# Redesigning a minibinder against a putative zinc protease domain

The target is a putative ATP-dependent zinc protease domain-containing protein from Cytophagales.

Target sequence: MEIIGRVEEVGLTDLGVPLIDAKTDTGAYTSSLHCHDIRVIEEDGKQLLCFSILDPTHDDYQEKEYCLEEFSQAKVRSSNGLTQTRYKIKTRVRIGRSDYKTFFTLTDRKDMRFPILLGRKLLSKRFLVDCSQTYLLPLPKKKKL

Starting minibinder sequence: GLEEYLKRLEEIDGALEWILWDLKFGKKFKKLRKDKKFKKHLEDMEEIANDMEFLIEDLAAEIAKQKAAQ

This is the structural model for those sequences.
């Protein structure tokens, strides 16, 4: 098992995001991706989940839209009893020198300070979290060719 | 104890999530997804799986609350 800090720089390799901050959160079960403008559109009889990563108030925000054909959508009850729609995607996250296929729940919550929260689904049996440290894992090296 | 049940639920949910994703997008099941009854069952199973994740989150919060009260 590798040691991971409370904050790391990771990559979303399938989405073409080479570096983005992630917080480890052992109190969260699922991993989350901070998104803006989350919506489902129809194109040529297919449903697409479209979103931007981060929001316009974030220093690292880019006005890039991602649209994916593969996503899950379900209504879930929040802790206050209200129903909301939960969207999930499967994608690869680069942590250190390795890629991990995992699921992210898309969220647009204002109180999410980091673009990514890494939950127990990803962390369990793979990483030990050292809360006293940050950026322990080497930055992904760019492959030339 | 509750922590042991939470761990077991998380293992079940993790496996189920990958299975449902494969049923929804895997090449082997493409013809089955054209069947209306199969699509309805898949939708129902996805809602059940997400309800289970809600239960997992609630159970984890309750365990944390009980530990803080000790």
């Amino acid at each position: 098992m590798e040691i991971i800090g409370r904050v790391e720089e990771v990559g979303l390799t399938d989405l073409g995001v080479p570096l983005i901050d992630a917080k480890t959160d052992t109190g969260a079960y699922t991993s989350s991706l901070h998104c803006h403008d989350i919506r489902v559109i129809e194109e040529d009889g297919k449903q697409l989940l479209c979103f931007s990563i981060l929001d316009p108030t974030h220093d690292d925000y880019q006005e890039k839209e991602y649209c994916l054909e593969e996503f899950s959508q379900a209504k879930v009850r929040s802790s206050n009893g209200l129903t909301q729609t939960r969207y999930k995607i499967k994608t690869r996250v680069r942590i250190g020198r390795s890629d991990y296929k995992t699921f992210f729940t898309l969220t647009d919550r204002k109180d999410m300070r980091f673009p990514i929260l890494l939950g127990r689904k990803l962390l369990s049996k793979r990483f030990l979290v050292d809360c006293s440290q940050t950026y322990l894992l080497p930055l992904p090296k760019k492959k030339k060719l | 104890g509750l922590e042991e049940y939470l761990k077991r639920l998380e293992e079940i949910d993790g496996a189920l999530e990958w299975i449902l994703w494969d049923l929804k997008f895997g090449k082997k099941f493409k013809k089955l997804r054209k069947d209306k009854k199969f699509k309805k069952h898949l939708e129902d199973m996805e809602e059940i799986a997400n309800d289970m994740e809600f239960l997992i989150e609630d159970l984890a919060a309750e365990i944390a609350k009980q530990k803080a009260a000790q």

All structures and outcomes described here are predictions from a structural model, plausible but never measured.

## Candidate 1: W21F+E57Q+A60E

Relative to the starting design, W21F+E57Q+A60E is predicted to weaken the association greatly. In binder helix 1, Trp21 lies against the target's Glu70, Phe71, Ile89, Lys90 and Phe103; the smaller Phe21 no longer reaches Ile89. In helix 3, Gln57 gives up a faint contact and Glu60 gains a salt bridge to target Arg120. Poorer filling of the tryptophan's site is a plausible cause, though untested alone. The start remains the working design.

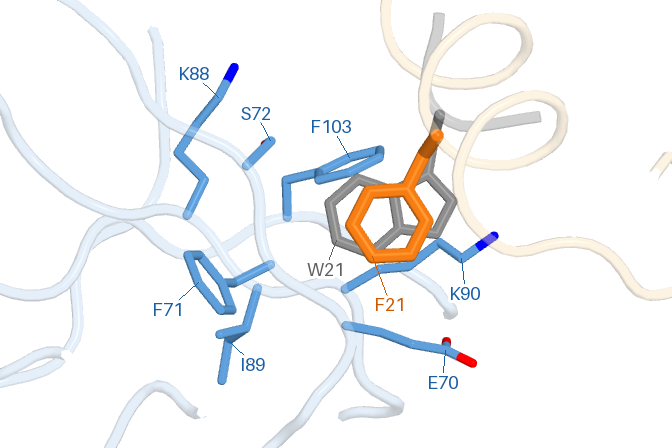
W21F near target Phe71, Ile89 and Phe103, with the old side chain gray, the new one orange and target residues blue. The close-ups each come from a single predicted structure, whose polar contacts are dashed; the discussion ignores those that don't recur across predictions.

## Candidate 2: K24Q+F54Q

Against the working design, the K24Q+F54Q variant roughly ties on predicted affinity. Binder Lys24, in helix 1, hydrogen-bonds to the backbone of target Phe71, which Gln24 only grazes. In helix 3, Gln54 drops a marginal contact with target Arg77. Neither lost interaction seems to matter much here, and the substitutions are not kept.

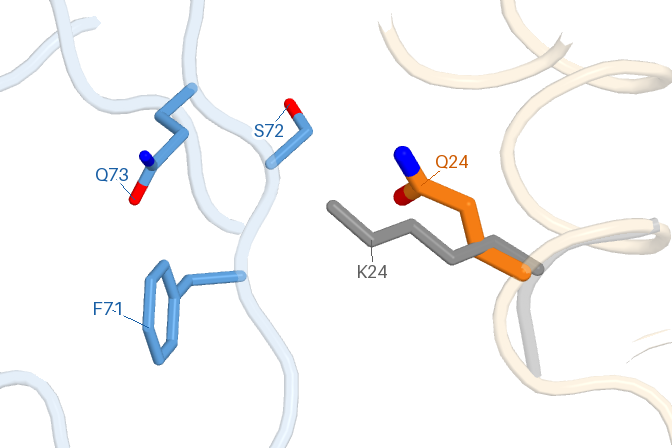
K24Q beside target Phe71, Ser72 and Gln73.

## Candidate 3: K24N

K24N is flagged as probably making no difference to predicted affinity. The short Asn24 makes no lasting contact with the target, while binder Asn50 and Phe54 shift toward target Lys75. The lysine's backbone hydrogen bond again looks dispensable, perhaps because water competes well for it. The working design is unchanged.

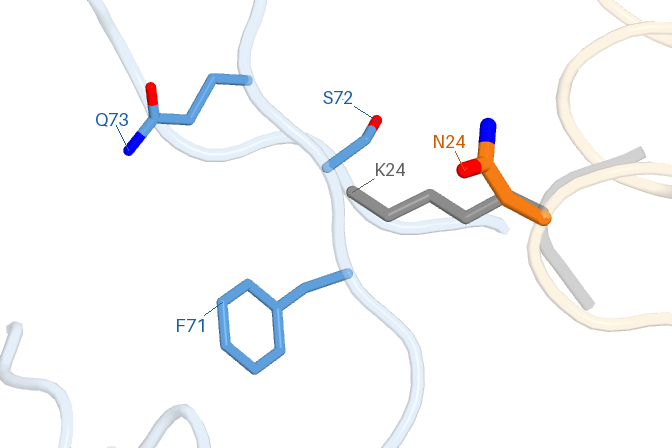
K24N beside target Phe71, Ser72 and Gln73.

## Candidate 4: E17V+K24N+E46H

The modelled grip of the E17V+K24N+E46H variant loosens sharply. Binder Glu17, in helix 1, pairs with target Lys88 and Lys121 and rests against Phe103; valine keeps only the nonpolar contact. In helix 3, His46 settles against target Ser72. Since K24N alone is neutral, the lost salt bridges are the leading suspect, although His46 may contribute. The candidate is dropped.

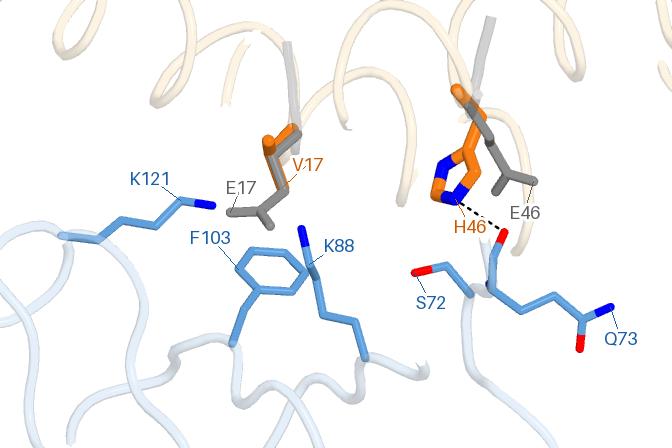
E17V and E46H with target Ser72, Lys88, Phe103 and Lys121.

## Candidate 5: E47Q+E57D

E47Q+E57D is predicted to be favorable for binding. Both positions lie in binder helix 3 and previously made little or no contact. Gln47 now meets target Ala74 and Lys75, hydrogen-bonding to the latter's backbone. Asp57 bonds to the backbone of target Tyr29 and forms a salt bridge with Arg120, suggesting that the shorter acid places its charge better. Either could account for the gain, and both enter the working design.

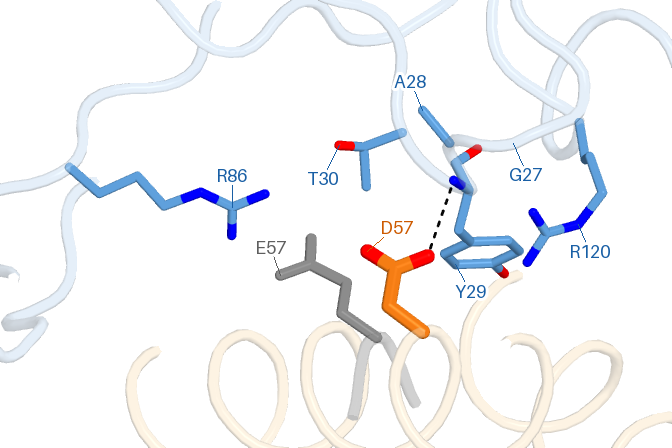
E57D near target Tyr29, Thr30 and Arg120.

## Candidate 6: E10Q

The computed outcome of E10Q is a less stable complex. Early in binder helix 1, Glu10 lies against target Tyr29 and forms a salt bridge with Arg120. Glutamine has nearly the same shape and keeps the tyrosine contact, but loses the bridge. This single change suggests that the negative charge itself matters, and Glu10 stays.

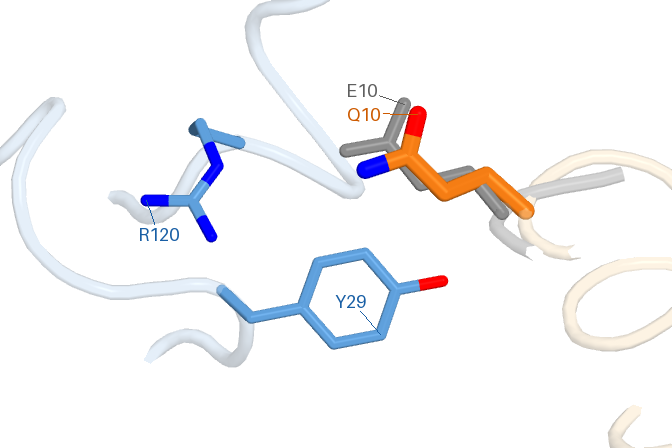
E10Q beside target Tyr29 and Arg120.

## Candidate 7: F25A

Relative to the working design, F25A weakens the predicted association. Binder Phe25, in helix 1, covers target Glu70 and Phe71, whereas alanine touches only Glu70. A methyl group is probably too short to engage Phe71 and offers no polar bond in exchange. The substitution is rejected.

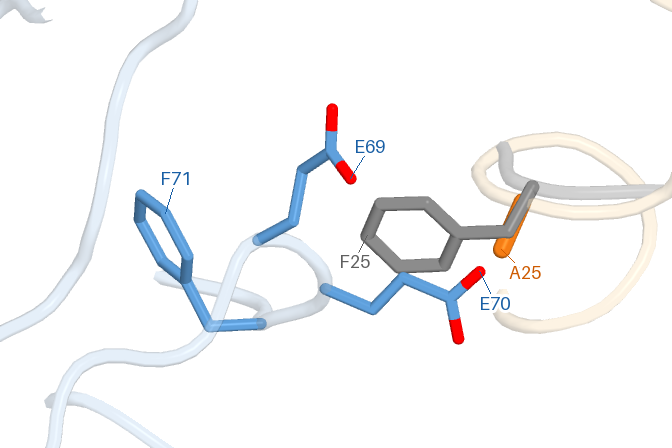
F25A beside target Glu69, Glu70 and Phe71.

## Candidate 8: K24Y+E53R

Against the working design, the K24Y+E53R variant loses on predicted affinity. In binder helix 3, Glu53 forms salt bridges with target Arg86, Lys88 and Lys121. Arg53 forfeits them and brings a positive charge close to those lysines. Tyr24 leaves the target, but earlier candidates tolerate that loss, so the charge reversal is the likelier cause. Neither is kept.

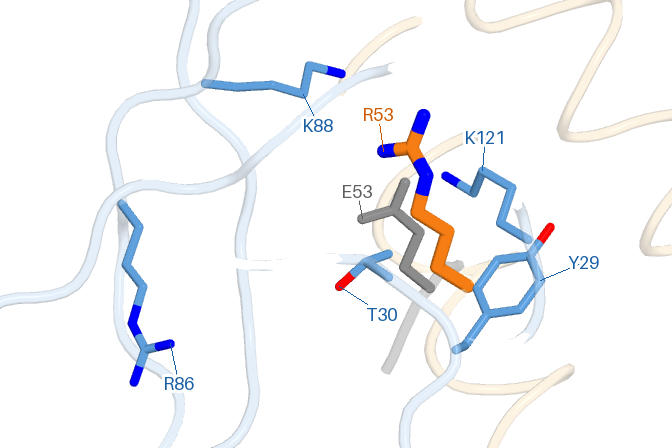
E53R among target Tyr29, Arg86, Lys88 and Lys121.

## Candidate 9: Q47F+E53Y

Q47F+E53Y is flagged for a large predicted loss of affinity. Binder Phe47 cannot reproduce glutamine's hydrogen bond to target Lys75 and loses contact. Tyr53 leans on target Tyr29, Lys75 and Val76 but gives up the glutamate's salt bridges, and binder Asp57 also loses its polar bonds. New aromatic contact appears to be a poor trade for this network, so the working design stands.

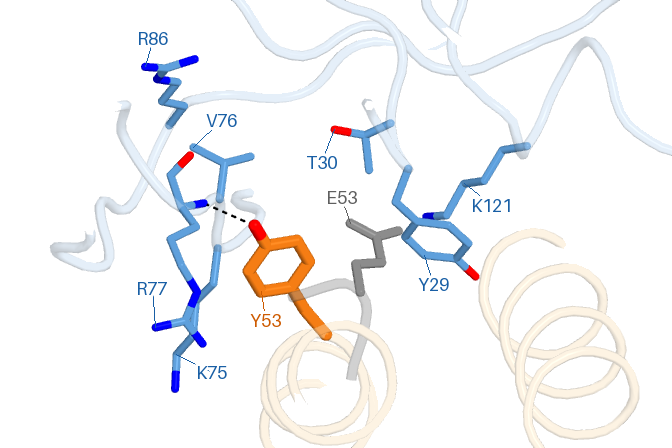
E53Y with target Tyr29, Lys75, Val76, Arg86 and Lys121.

## Candidate 10: K24R+Q47K

The predicted grip of the K24R+Q47K variant loosens considerably. Neither new binder side chain holds on to the target, so the bonds to the Phe71 and Lys75 backbones disappear. Binder Glu53 also loses its bridge to target Lys88. Lys47 may be unwelcome near the positively charged target Lys75, though the pair does not isolate that effect. The candidate is set aside.

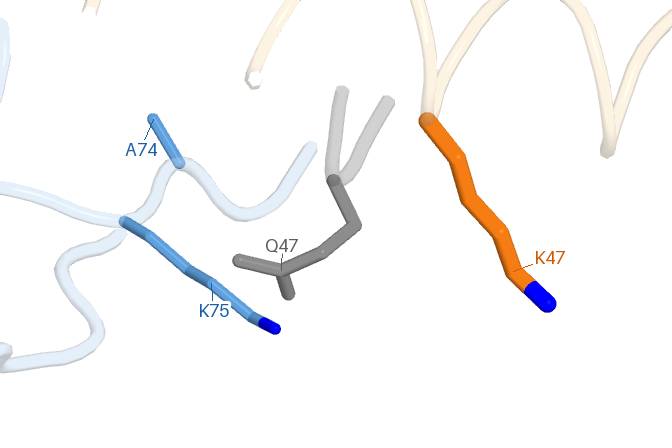
Q47K beside target Ala74 and Lys75.

## Candidate 11: F25L+E53Y

F25L+E53Y is computed to be strongly unfavorable for binding. Binder Leu25 preserves the contacts with target Glu70 and Phe71. Tyr53 touches target Tyr29 and Val76 and bonds to the Arg77 backbone, but again sacrifices the salt bridges, while binder Lys24 and Gln47 lose their hydrogen bonds. The recurring pattern points to a need for an acid at 53, and neither substitution is adopted.

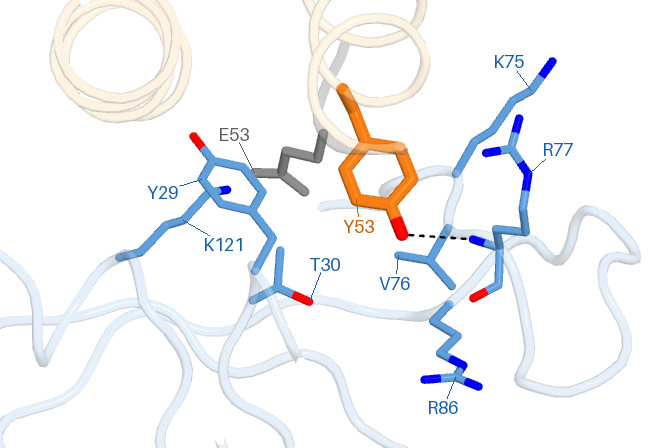
E53Y with target Tyr29, Val76, Arg77, Arg86 and Lys121.

## Candidate 12: D13L+K24R+F25N

In the model, D13L+K24R+F25N stabilizes the complex. In binder helix 1, Leu13 stays against target Tyr29 but surrenders aspartate's hydrogen bond to it and salt bridge to Lys121. Arg24 only brushes target Phe71, while Asn25 takes over the hydrogen bond to that residue's backbone and still touches Glu70. Binder Glu11 regains a bridge to target Lys125.

Leucine may suit the tyrosine ring, and asparagine can bond where alanine could not, but these mixed changes single out no cause. All three join the working design.

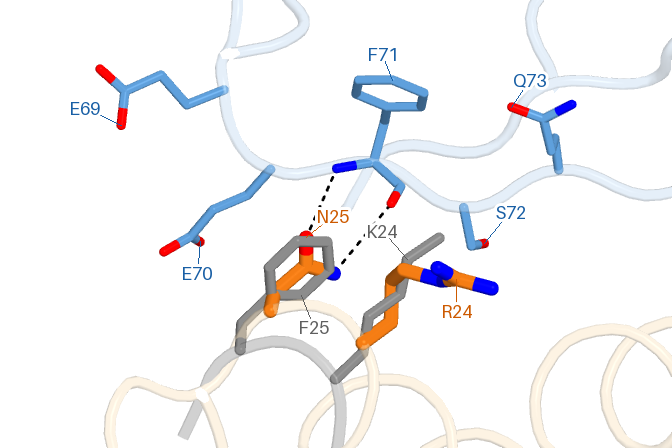
F25N and K24R beside target Glu70, Phe71 and Ser72.

## Candidate 13: E10Y+E17D

Relative to the working design, E10Y+E17D markedly weakens the modelled association. Binder Tyr10 keeps the contacts with target Tyr29 but replaces the Arg120 salt bridge with a hydrogen bond. The shorter Asp17 reaches target Lys88 and Phe103, but not Lys121. Binder Glu53 and Asp57 lose bonds too. Lost charge pairing probably contributes, consistent with E10Q, and the pair is discarded.

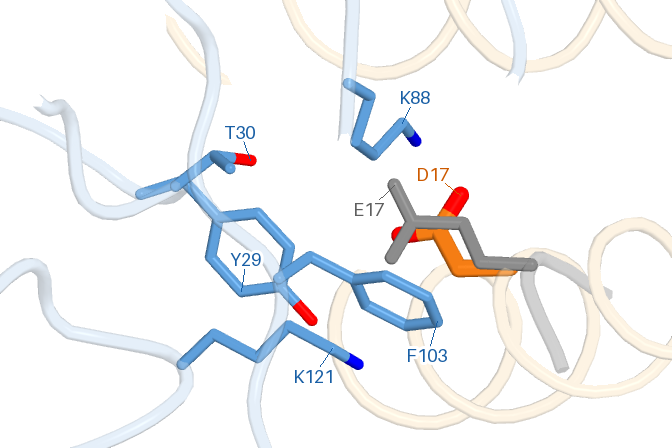
E17D near target Lys88, Phe103 and Lys121.

## Candidate 14: E11R+R24L+D57K

Against the working design, the E11R+R24L+D57K variant has lower computed affinity. Binder Arg11, in helix 1, loses glutamate's bridge to target Lys125. Lys57 abandons aspartate's contacts with target Ala28, Tyr29 and Arg120, while Leu24 swaps one faint contact for another. Turning acids into bases opposite positive target residues is the likely problem. None is carried forward.

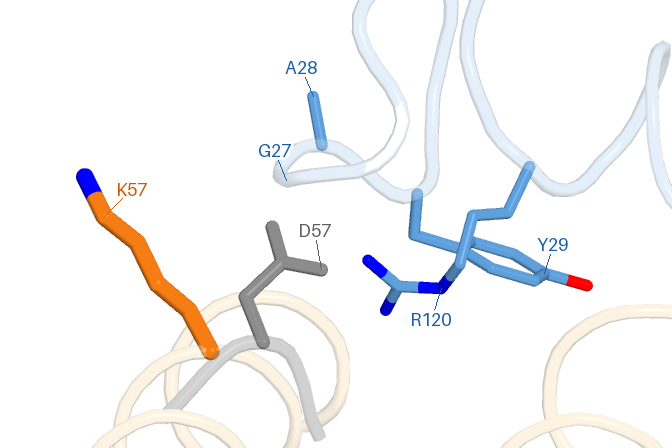
D57K near target Ala28, Tyr29 and Arg120.

## Candidate 15: W18M+Q47E+D57E

W18M+Q47E+D57E is flagged for a predicted affinity loss. In binder helix 1, Trp18 lies across target Lys90, Lys101 and Phe103; methionine misses Lys101 and adds nothing new. Glu47 loses the hydrogen bond to target Lys75. Glu57 keeps its bond to target Tyr29 but loses Ala28 and the Arg120 bridge, hinting that length matters as well as charge. The blame cannot be divided, and the working design stays.

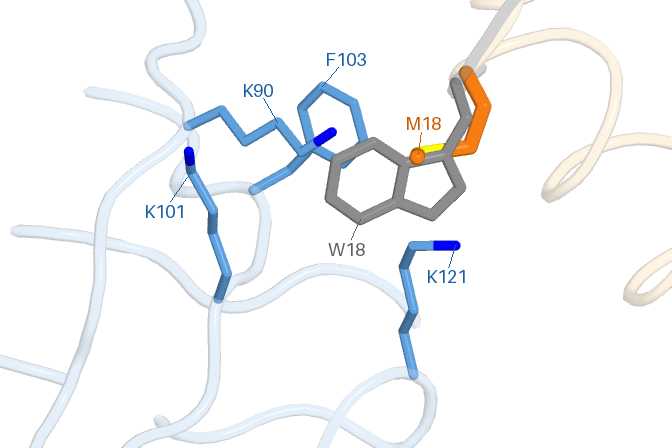
W18M beside target Lys90, Lys101 and Phe103.

## Candidate 16: W18E

The predicted grip of the W18E variant tightens. Binder Glu18 also misses target Lys101, but it keeps the Phe103 contact and forms a salt bridge with Lys90. The gain comes even though binder Glu17 loses its bridge to target Lys121. This lysine-rich surface seems to reward a complementary charge more than a large ring, and W18E enters the working design.

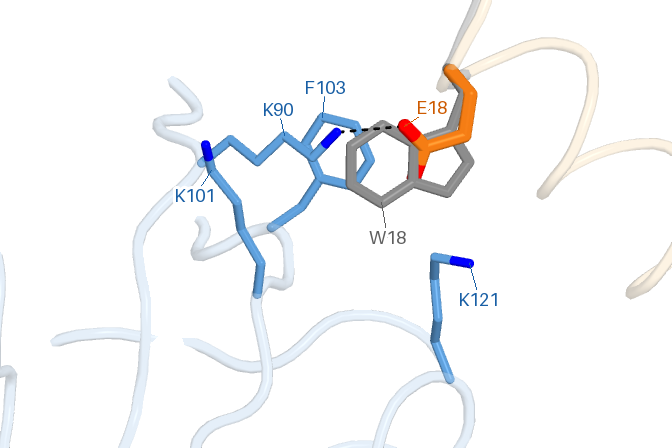
W18E among target Lys90, Lys101, Phe103 and Lys121.

## Candidate 17: E10D+Q47E

E10D+Q47E is expected to favor binding. Binder Asp10 retains the Tyr29 contacts and Arg120 salt bridge on the target, and now also nestles against that arginine. Binder Gly14 gains a backbone hydrogen bond to target Tyr29, and Glu18 reaches Lys121. Glu47, restored to its starting identity, only skims target Ala74 and Lys75, so the glutamine's bond appears nonessential. A closer fit of helix 1 may explain the gain, though neither substitution is isolated. Both are kept.

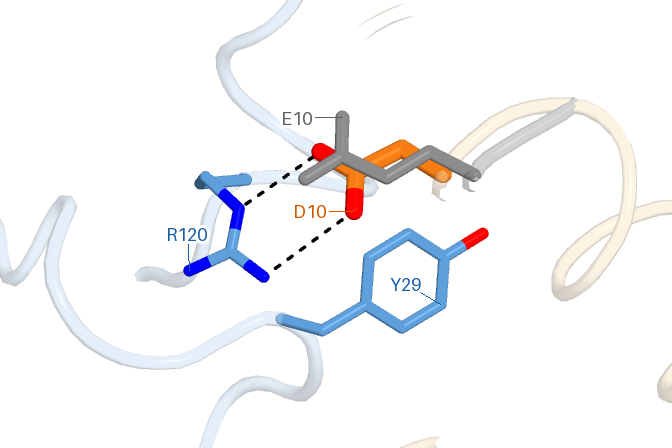
E10D beside target Tyr29 and Arg120.

## Candidate 18: N25F+N50Y+E53Q

The predicted outcome of N25F+N50Y+E53Q is a much less stable complex. Binder Phe25 trades the backbone hydrogen bond to target Phe71 for nonpolar contact. In helix 3, Tyr50 spreads over target Ala74, Val76, Arg86 and Thr105 but loses asparagine's hydrogen bond to Arg86. Gln53 still bonds to target Thr30, yet loses Tyr29 and the bridges to Arg86 and Lys88. Extra bulk seemingly cannot replace these polar interactions, and the candidate is dropped.

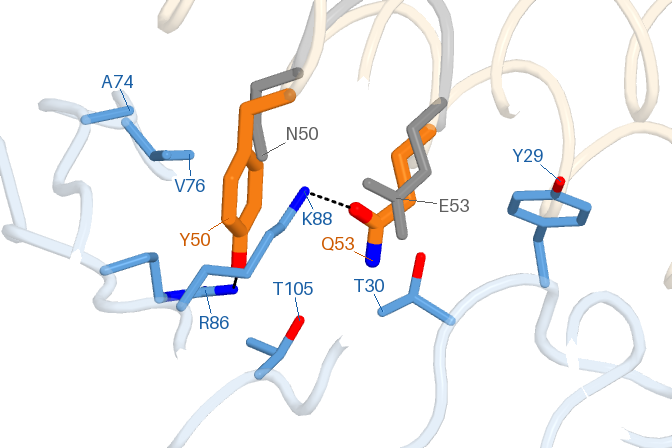
N50Y and E53Q with target Thr30, Ala74, Val76, Arg86 and Lys88.

## The final design

Candidate 17 is the best overall, with a confidently modelled interface and far stronger predicted binding than the start. It carries E10D+D13L+W18E+K24R+F25N+E57D.

Final minibinder sequence: GLEEYLKRLDEILGALEEILWDLRNGKKFKKLRKDKKFKKHLEDMEEIANDMEFLIDDLAAEIAKQKAAQ

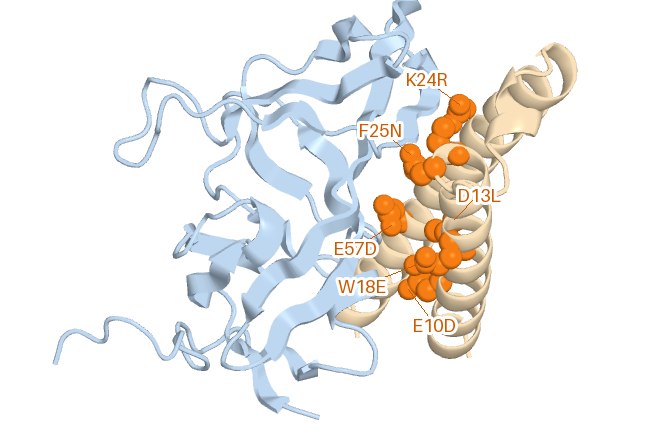
The final complex, with the target pale blue, the binder pale orange and side chains that differ from the start as orange spheres.

## What this target wants from a binder

The predictions favor acids on binder helices 1 and 3, facing the target's basic residues. Binder Asp10 and Asp57 pair with target Arg120, Glu17 and Glu53 with Lys88, Glu53 also with Arg86, and Glu18 with Lys90 and Lys121. Single substitutions support the acids at 10 and 18; the others rest on combined changes. Aspartate appears to fit best at 10 and 57, and glutamate at 17.

Among these charges, the model favors keeping binder Trp21 on the patch around target Phe71, Ile89 and Phe103, and accommodates Leu13 against target Tyr29 and Phe54 against Val76 and Arg86. Binder Asn25 and Asn50 supply hydrogen bonds to the target's Phe71 backbone and Arg86. Position 24 seems tolerant, and 47 accepts glutamine or glutamate.

The predictions argue against neutralizing or reversing the interface acids, especially at 10 and 53, and against alanine at 25. More tentatively, they disfavor shrinking Trp21, placing lysine at 47, or giving up a salt bridge in helix 3 for aromatic bulk.